A glycine sits just past the end of a helix in an archaeal DUF3227 domain-containing protein, leaving bare backbone amid several acidic side chains. That protein was the target, and the binder was a nanobody (VHH). All structures and binding effects here are computed predictions, plausible but never measured.

Target sequence: MLNPARRTETIYFLNEVLQDAGLGEKEIEPFIASLVARATRETVGDAFDFIDEKVEEGFLDPEKKEKLLSILNRFAVMR

Starting nanobody: QVQLVESGGGLVQAGGTLKLSCAASGSIISRFAMAWYRQAPGKQRELVASISSKGKTIYADSVKGRFTISKDNAENTLYLRMNSLKPEDTAVYYCKAWRLSRSRVLYYWGQGTQVTVSS

This is the structural model for those sequences.
């Protein structure tokens, strides 16, 4: 699960990865919010599944996947 | 293994129309999500439009209502119809295709085609 104490820092780095897409804040903000919510309330694996869904939909650049996964793992509370 | 070749770029006056094509070989595109990206000089590459393997489309706000992405599985070709072109649309346009397997993303880029919109 994502460490709640690191939520703001996590969001900062997720935004940094997503700055260069043709997507505006209107698309990016809800995506980050849903990603963080899944990682916080469920498991990091649920957040990974959400990332894969958005890659398959064509929303998320597949090349961004590994950086997003890395950020989530970096700030996760290990089991 | 998959090869993507773009065509249809060129010089066009503002307000004009172009249709880009991306011919795929080496695999059938029906299982792939595909997209058009563009890169203007001095800028980062950005998403223009995407289409999922099931036909769901997504457009960047800057092109909504003007551009249409489509995929012809029988011709193994991705298209981008660009209407009401603006000088701001000037860029190299790239085709991208990808599919997700269990733990990996397989993706491929085309070489790009130049679109220049004069004022």
């Amino acid at each position: 699960m994502l460490n709640p104490a690191r939520r703001t820092e996590t969001i900062y780095f997720l935004n940094e990865v997503l700055q260069d897409a043709g997507l505006g804040e209107k698309e990016i903000e809800p995506f980050i919010a849903s990603l963080v919510a899944r990682a916080t309330r469920e498991t990091v694996g649920d957040a990974f599944d959400f990332i894969d869904e958005k890659v398959e939909e064509g929303f998320l650049d597949p090349e961004k996947k590994e950086k997003l996964l890395s950020i989530l793992n970096r700030f996760a509370v290990m089991r | 293994q998959v090869q993507l070749v773009e065509s249809g770029g060129g010089l066009v006056q503002a307000g004009g129309t172009l249709k880009l094509s991306c011919a795929a070989s080496g695999s059938i595109i029906s299982r792939f999500a595909m997209a058009w990206y563009r890169q203007a000089p001095g800028k980062q590459r950005e998403l223009v439009a995407s289409i999922s393997s099931k036909g769901k489309t997504i457009y960047a706000d800057s092109v909504k209502g003007r551009f249409t992405i489509s995929k012809d599985n029988a011709e193994n070709t991705l298209y981008l119809r660009m209407n009401s072109l603006k000088p701001e649309d000037t860029a190299v346009y790239y085709c991208k295709a990808w599919r997700l397997s269990r733990s990996r993303v397989l993706y491929y880029w085309g070489q790009g085609t130049q679109v220049t919109v004069s004022s």

Numbering runs sequentially along each chain, without an antibody scheme. In the starting model, the binder's CDR2 lay along target Glu57, Gly58 and Phe59, while CDR3 reached from target Asp52 to Glu63. Each mutant was made from the best binder so far, called the reference, and compared with it.

## Mutant 1

A33V, K56L and K96R together gave a predicted gain, and this mutant became the reference. In CDR1, Val33 rested against target Glu56, which alanine had only grazed. In CDR2, Leu56 traded a salt bridge with target Glu57 for packing. In CDR3, Arg96 kept lysine's salt bridges to target Asp61 and Glu63. The binder's framework added a hydrogen bond from Tyr37 to target Asp61 and a salt bridge from Lys64 to target Glu27. No single mutation could be credited.

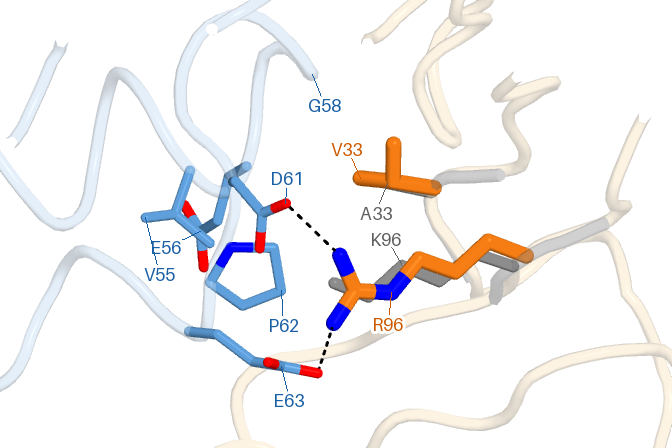
K96R and A33V near target Glu56, Asp61 and Glu63, with old side chains gray, new ones orange and target residues blue. In every panel, a dashed line is a polar contact in that particular model; only those that persist from model to model count as bonds in the text.

## Mutant 2

F32Y left predicted binding about the same and was not kept. Neither ring at this CDR1 position made lasting contact with the target, so the added hydroxyl apparently had no partner.

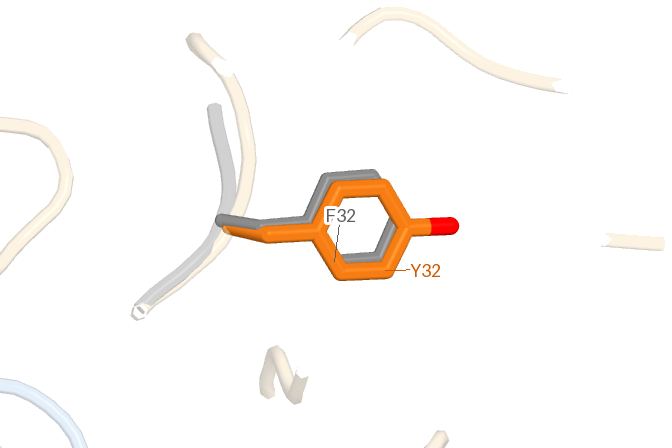
F32Y, with no target residue close enough to draw.

## Mutant 3

With V33H, S52D and I58K, the nanobody was predicted to bind far more weakly, and it could not be placed reliably. The original residues had touched target Glu56, Glu57 and Phe59, respectively. An aspartate beside a glutamate may have been repelled, and lysine is a poorer partner than isoleucine for hydrophobic packing, but these possibilities were not separated.

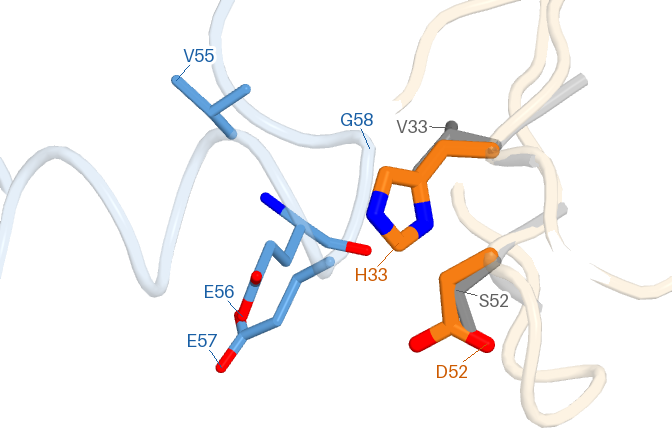
V33H and S52D laid onto the reference pose, near target Glu56 and Glu57.

## Mutant 4

S50L, L56N and Y59N, all in CDR2, brought a large predicted loss. Leu50 still touched target Gly58 but had no hydroxyl to bond with its backbone. Asn56 lost target Glu57, and Asn59 gave up tyrosine's faint contact with target Leu23. Binder Ser52 and Tyr37 also lost their partners. A new backbone hydrogen bond from binder Ser103 to target Lys65 apparently did not compensate.

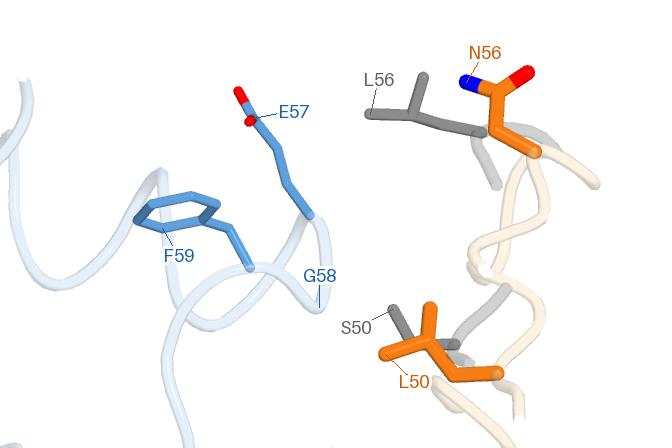
S50L and L56N beside target Glu57, Gly58 and Phe59.

## Mutant 5

For W98H and Y107V in CDR3, the predicted effect was negative. His98 preserved tryptophan's hydrogen bond to the backbone of target Val55 and its contact with Pro62, but no longer packed against Val55 or Gly58. Val107 reached target Pro62 but not Glu63, and binder Tyr37 let go of target Asp61. The smaller side chains probably covered too little surface.

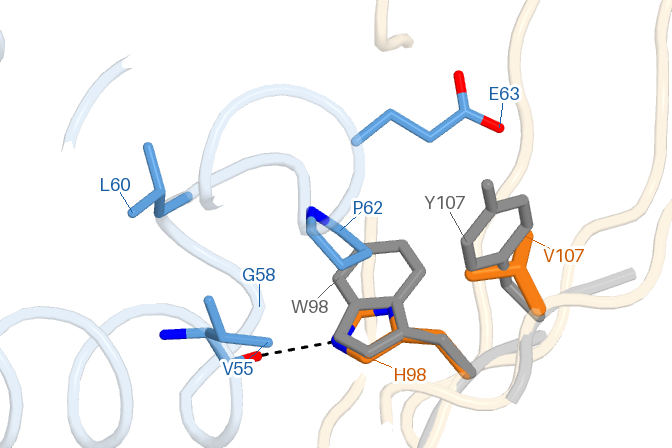
W98H and Y107V with target Val55, Gly58, Pro62 and Glu63.

## Mutant 6

S103T made no appreciable difference to the prediction, so the reference stayed. This CDR3 serine had only brushed target Lys65, and threonine found no regular partner.

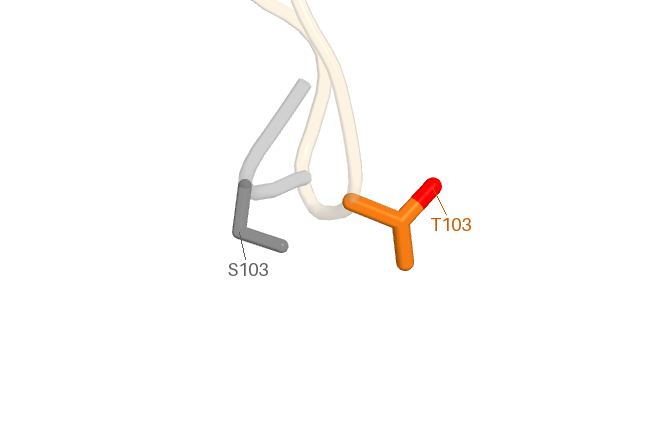
S103T, with no target residue within drawing range.

## Mutant 7

The mutant carrying R96N and Y107F was predicted to bind worse. Short, neutral Asn96 lost both salt bridges, to target Asp61 and Glu63. Phe107 touched only target Pro62, and binder Trp109 lost its hydrogen bond to target Glu63. Binder Trp98 and Asp61 gained contacts, but removing a positive charge from this acidic patch likely cost more.

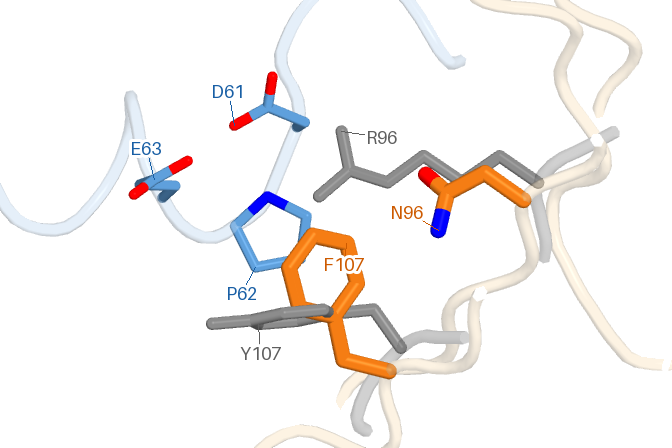
R96N and Y107F facing target Asp61, Pro62 and Glu63.

## Mutant 8

S52Y, W98T and L100R were predicted to weaken binding greatly, leaving no dependable model of the complex. Binder Ser52 had touched target Glu57, Trp98 had spanned target Val55, Gly58 and Pro62, and Leu100 had leaned on the target helix at Asp52, Val55 and Glu56. Arginine might seem suited to that acidic helix, but any benefit was hidden in this combination.

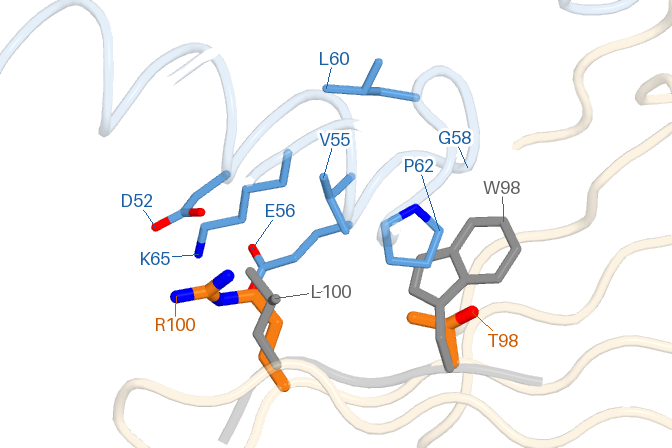
L100R and W98T laid onto the reference pose, near target Asp52, Val55, Glu56 and Pro62.

## Mutant 9

With S50T and L106Y, the binder was predicted to bind more tightly and became the new reference. Thr50 kept serine's packing and hydrogen bond at target Gly58, while neither residue at CDR3 position 106 held a target contact. Binder Ser103 gained hydrogen bonds to target Asp52 and Lys65, whereas framework Gln44 and Trp109 lost target Asp20 and Glu63. The mutated residues' own contacts did not explain the gain.

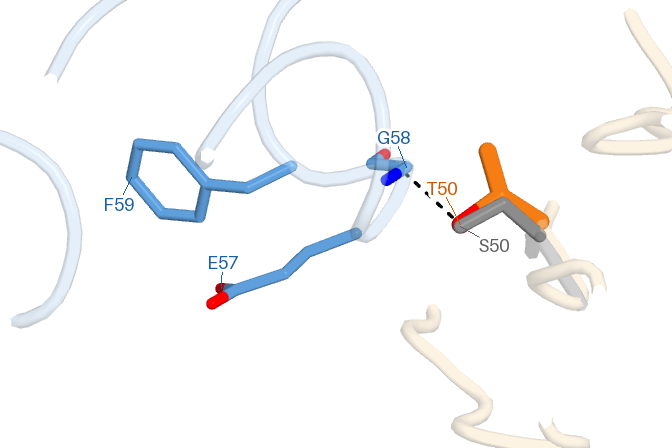
S50T next to target Glu57, Gly58 and Phe59.

## Mutant 10

S52R alone produced a large predicted loss. Arginine packed against target Glu57 as serine had, forming no salt bridge, and binder Val33 picked up target Gly58. These contacts did not account for the drop. The position may need a small side chain, although the earlier aspartate and tyrosine had come with other mutations.

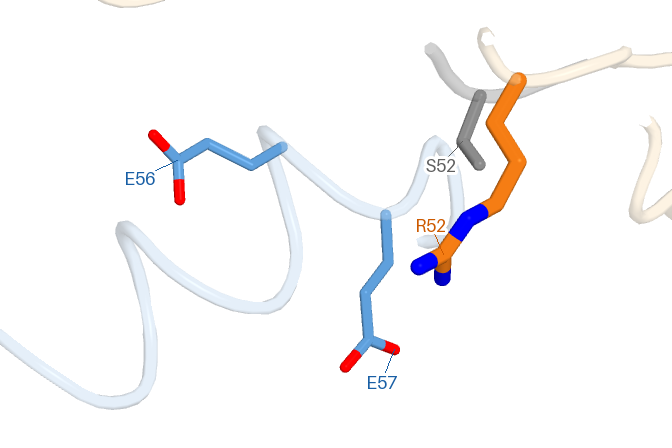
S52R beside target Glu56 and Glu57.

## Mutant 11

The predicted effect of V33I and W98F was strongly negative, and no trustworthy binding arrangement emerged. Phenylalanine lacks the ring NH with which tryptophan could bond to the backbone of target Val55. Isoleucine may also have crowded target Glu56, where valine had rested.

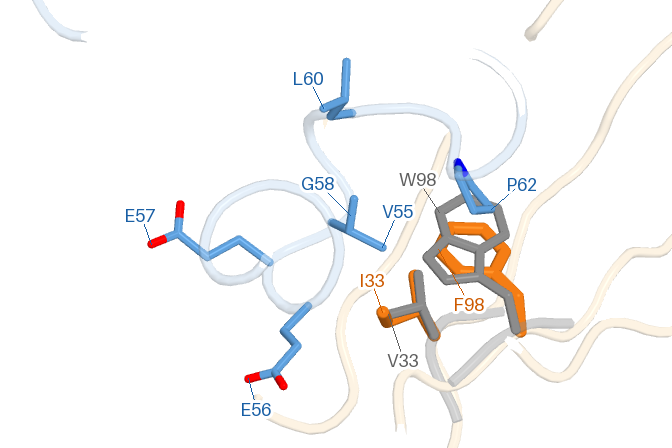
W98F and V33I with target Val55, Glu56, Gly58 and Pro62.

## Mutant 12

Y107D was predicted to bind better and was adopted as the reference. Asp107 kept contact with target Pro62 but left Glu63. Binder Arg96 withdrew from both of those residues and packed against target Asp61, keeping that salt bridge. The binder's own Asp61 gained hydrogen bonds to the backbone of target Gly22 and Gly24, while its Ser103 lost target Asp52. An added acid was a surprising fit here, and may have helped indirectly by repositioning Arg96.

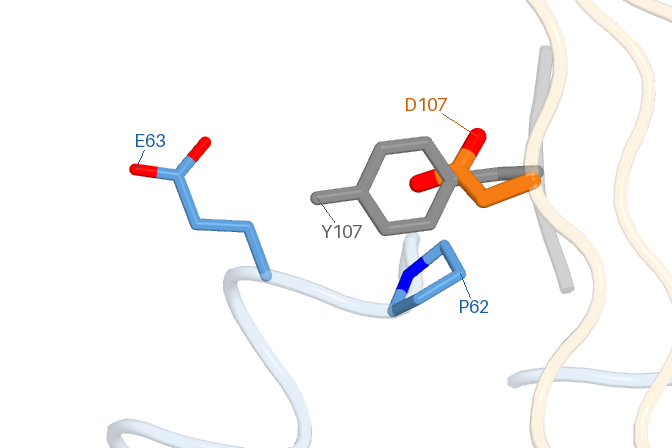
Y107D near target Pro62 and Glu63.

## Mutant 13

T50S, L56I and V105T left predicted binding essentially unchanged and were not carried forward. Ser50 held the hydrogen bond to target Gly58, which binder Ile58 now also touched. Ile56 only skimmed target Glu57, and Thr105 in CDR3 sat against target Pro62 as the similarly shaped valine had.

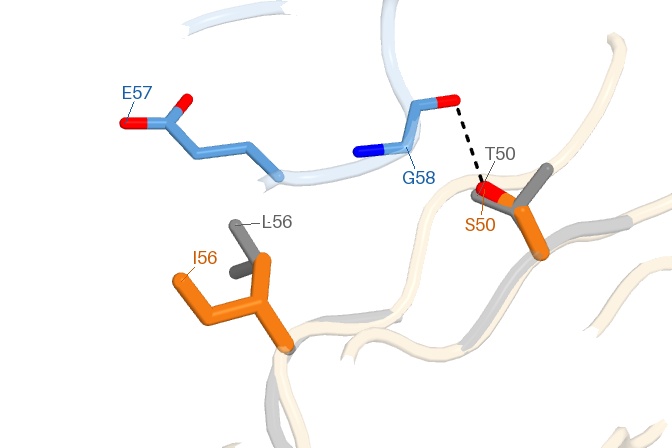
T50S and L56I alongside target Glu57 and Gly58.

## Mutant 14

T50S by itself was neutral in the prediction, so threonine stayed. Both residues packed against target Gly58 and bonded to its backbone. The shared hydroxyl therefore seemed more relevant than the methyl group, which cast doubt on threonine as the source of mutant 9's gain.

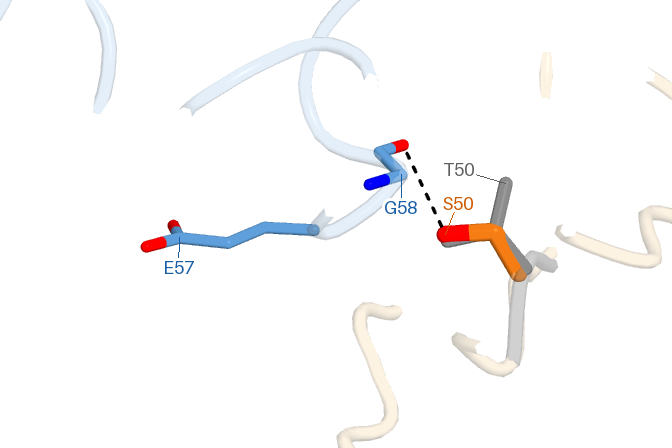
T50S at target Glu57 and Gly58.

## Mutant 15

After L56F, predicted binding hardly moved, and the reference was retained. Phenylalanine made only glancing contact with target Glu57, as isoleucine had, suggesting that leucine's closer packing contributed little.

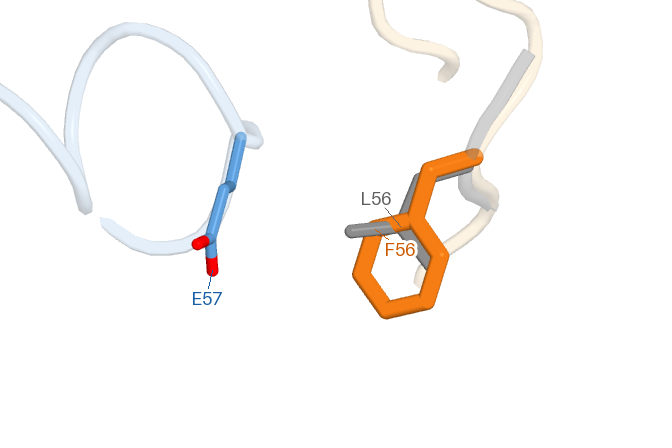
L56F near target Glu57.

## Mutant 16

D107N resulted in a predicted loss. Asn107 exchanged packing on target Pro62 for a hydrogen bond to Glu63, and binder Arg96 returned to both. Binder Leu47 gained target Leu23, but Tyr37 and Arg96 lost a hydrogen bond and packing, respectively, at target Asp61. The bond from binder Asp61 to target Gly24 also went. Since asparagine is nearly aspartate's size, the charge probably supported the reference's arrangement.

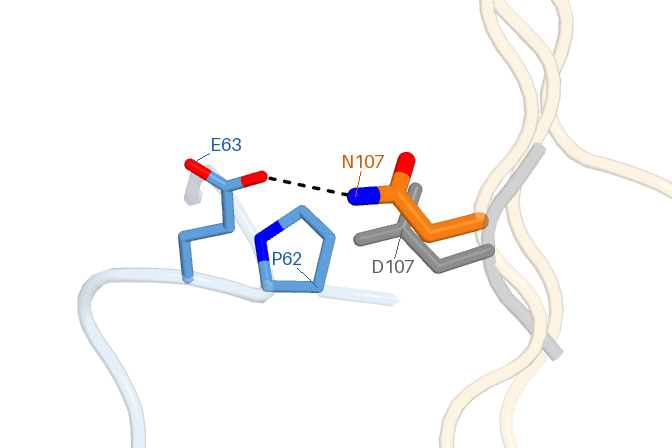
D107N with target Pro62 and Glu63.

## Mutant 17

With W98L, the nanobody was predicted to bind much more weakly and had no convincing placement on the target. Tryptophan had covered target Val55, Gly58, Asp61 and Pro62 while bonding to the Val55 backbone. Leucine offers neither the broad ring nor a side-chain donor, so this single mutation suggested that hydrophobicity alone was insufficient.

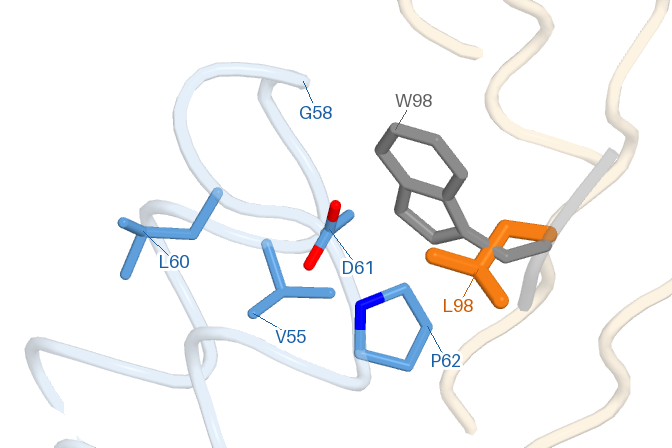
W98L laid onto the reference pose, among target Val55, Gly58, Asp61 and Pro62.

## Mutant 18

W98F and L100Y led to a steep predicted loss, again without a credible bound model. Binder Leu100 had packed against target Asp52 and Val55, and tyrosine's own effect there could not be isolated. Both mutants containing Phe98 had now fared badly, consistent with a need for the hydrogen bond to target Val55.

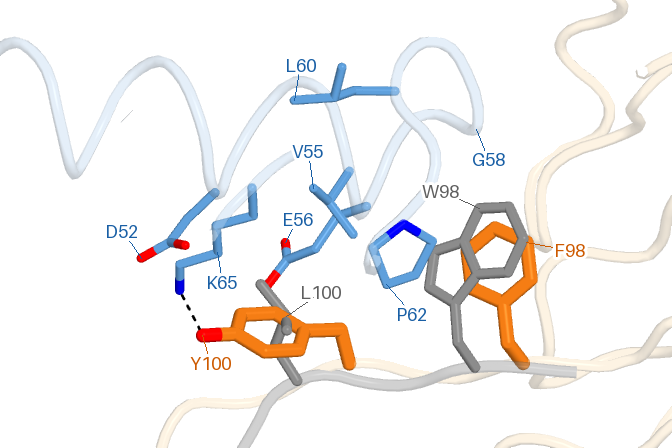
W98F and L100Y near target Asp52, Val55, Gly58 and Pro62.

## The best design

Mutant 12 was the best overall, carrying A33V, S50T, K56L, K96R, L106Y and Y107D. It was predicted to bind far better than the starting nanobody, with moderate confidence in the modelled interface.

Final sequence: QVQLVESGGGLVQAGGTLKLSCAASGSIISRFVMAWYRQAPGKQRELVATISSKGLTIYADSVKGRFTISKDNAENTLYLRMNSLKPEDTAVYYCRAWRLSRSRVYDYWGQGTQVTVSS

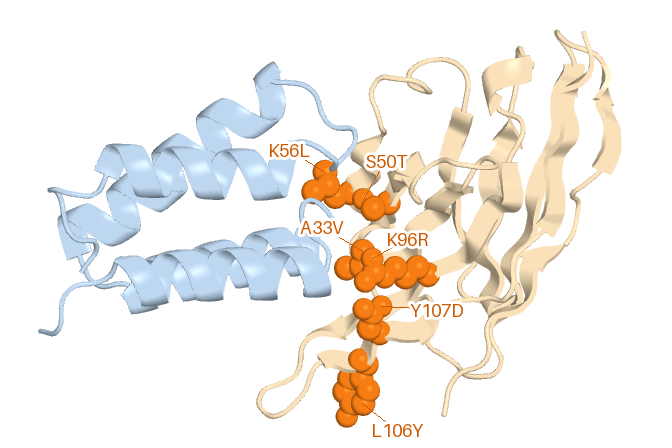
The final complex, with the target pale blue, the binder pale orange and side chains that differ from the start as orange spheres.

## What this target wants

Above all, the predictions favored tryptophan at binder position 98, covering the target between Val55 and Pro62 and bonding to the Val55 backbone. Every mutant that replaced it lost ground, least so with histidine, which kept that bond. They also favored serine or threonine at binder position 50 for the backbone of target Gly58, and a small serine at 52 against target Glu57.

Charge appeared to matter by position. The favored binder had Arg96 paired with target Asp61 and aspartate at 107, rather than tyrosine or asparagine. Its Val33, Ile58 and Leu100 supplied packing, though none was varied alone, and framework Tyr37, Asp61 and Lys64 added polar contacts. Binder positions 32, 56, 103 and 105 tolerated modest substitutions.

The predictions argued against replacing binder Trp98 or enlarging Ser52 and, less directly, against removing the hydroxyl at 50 or the positive charge at 96. Despite the acidic surface, simply adding positive charge was not rewarded.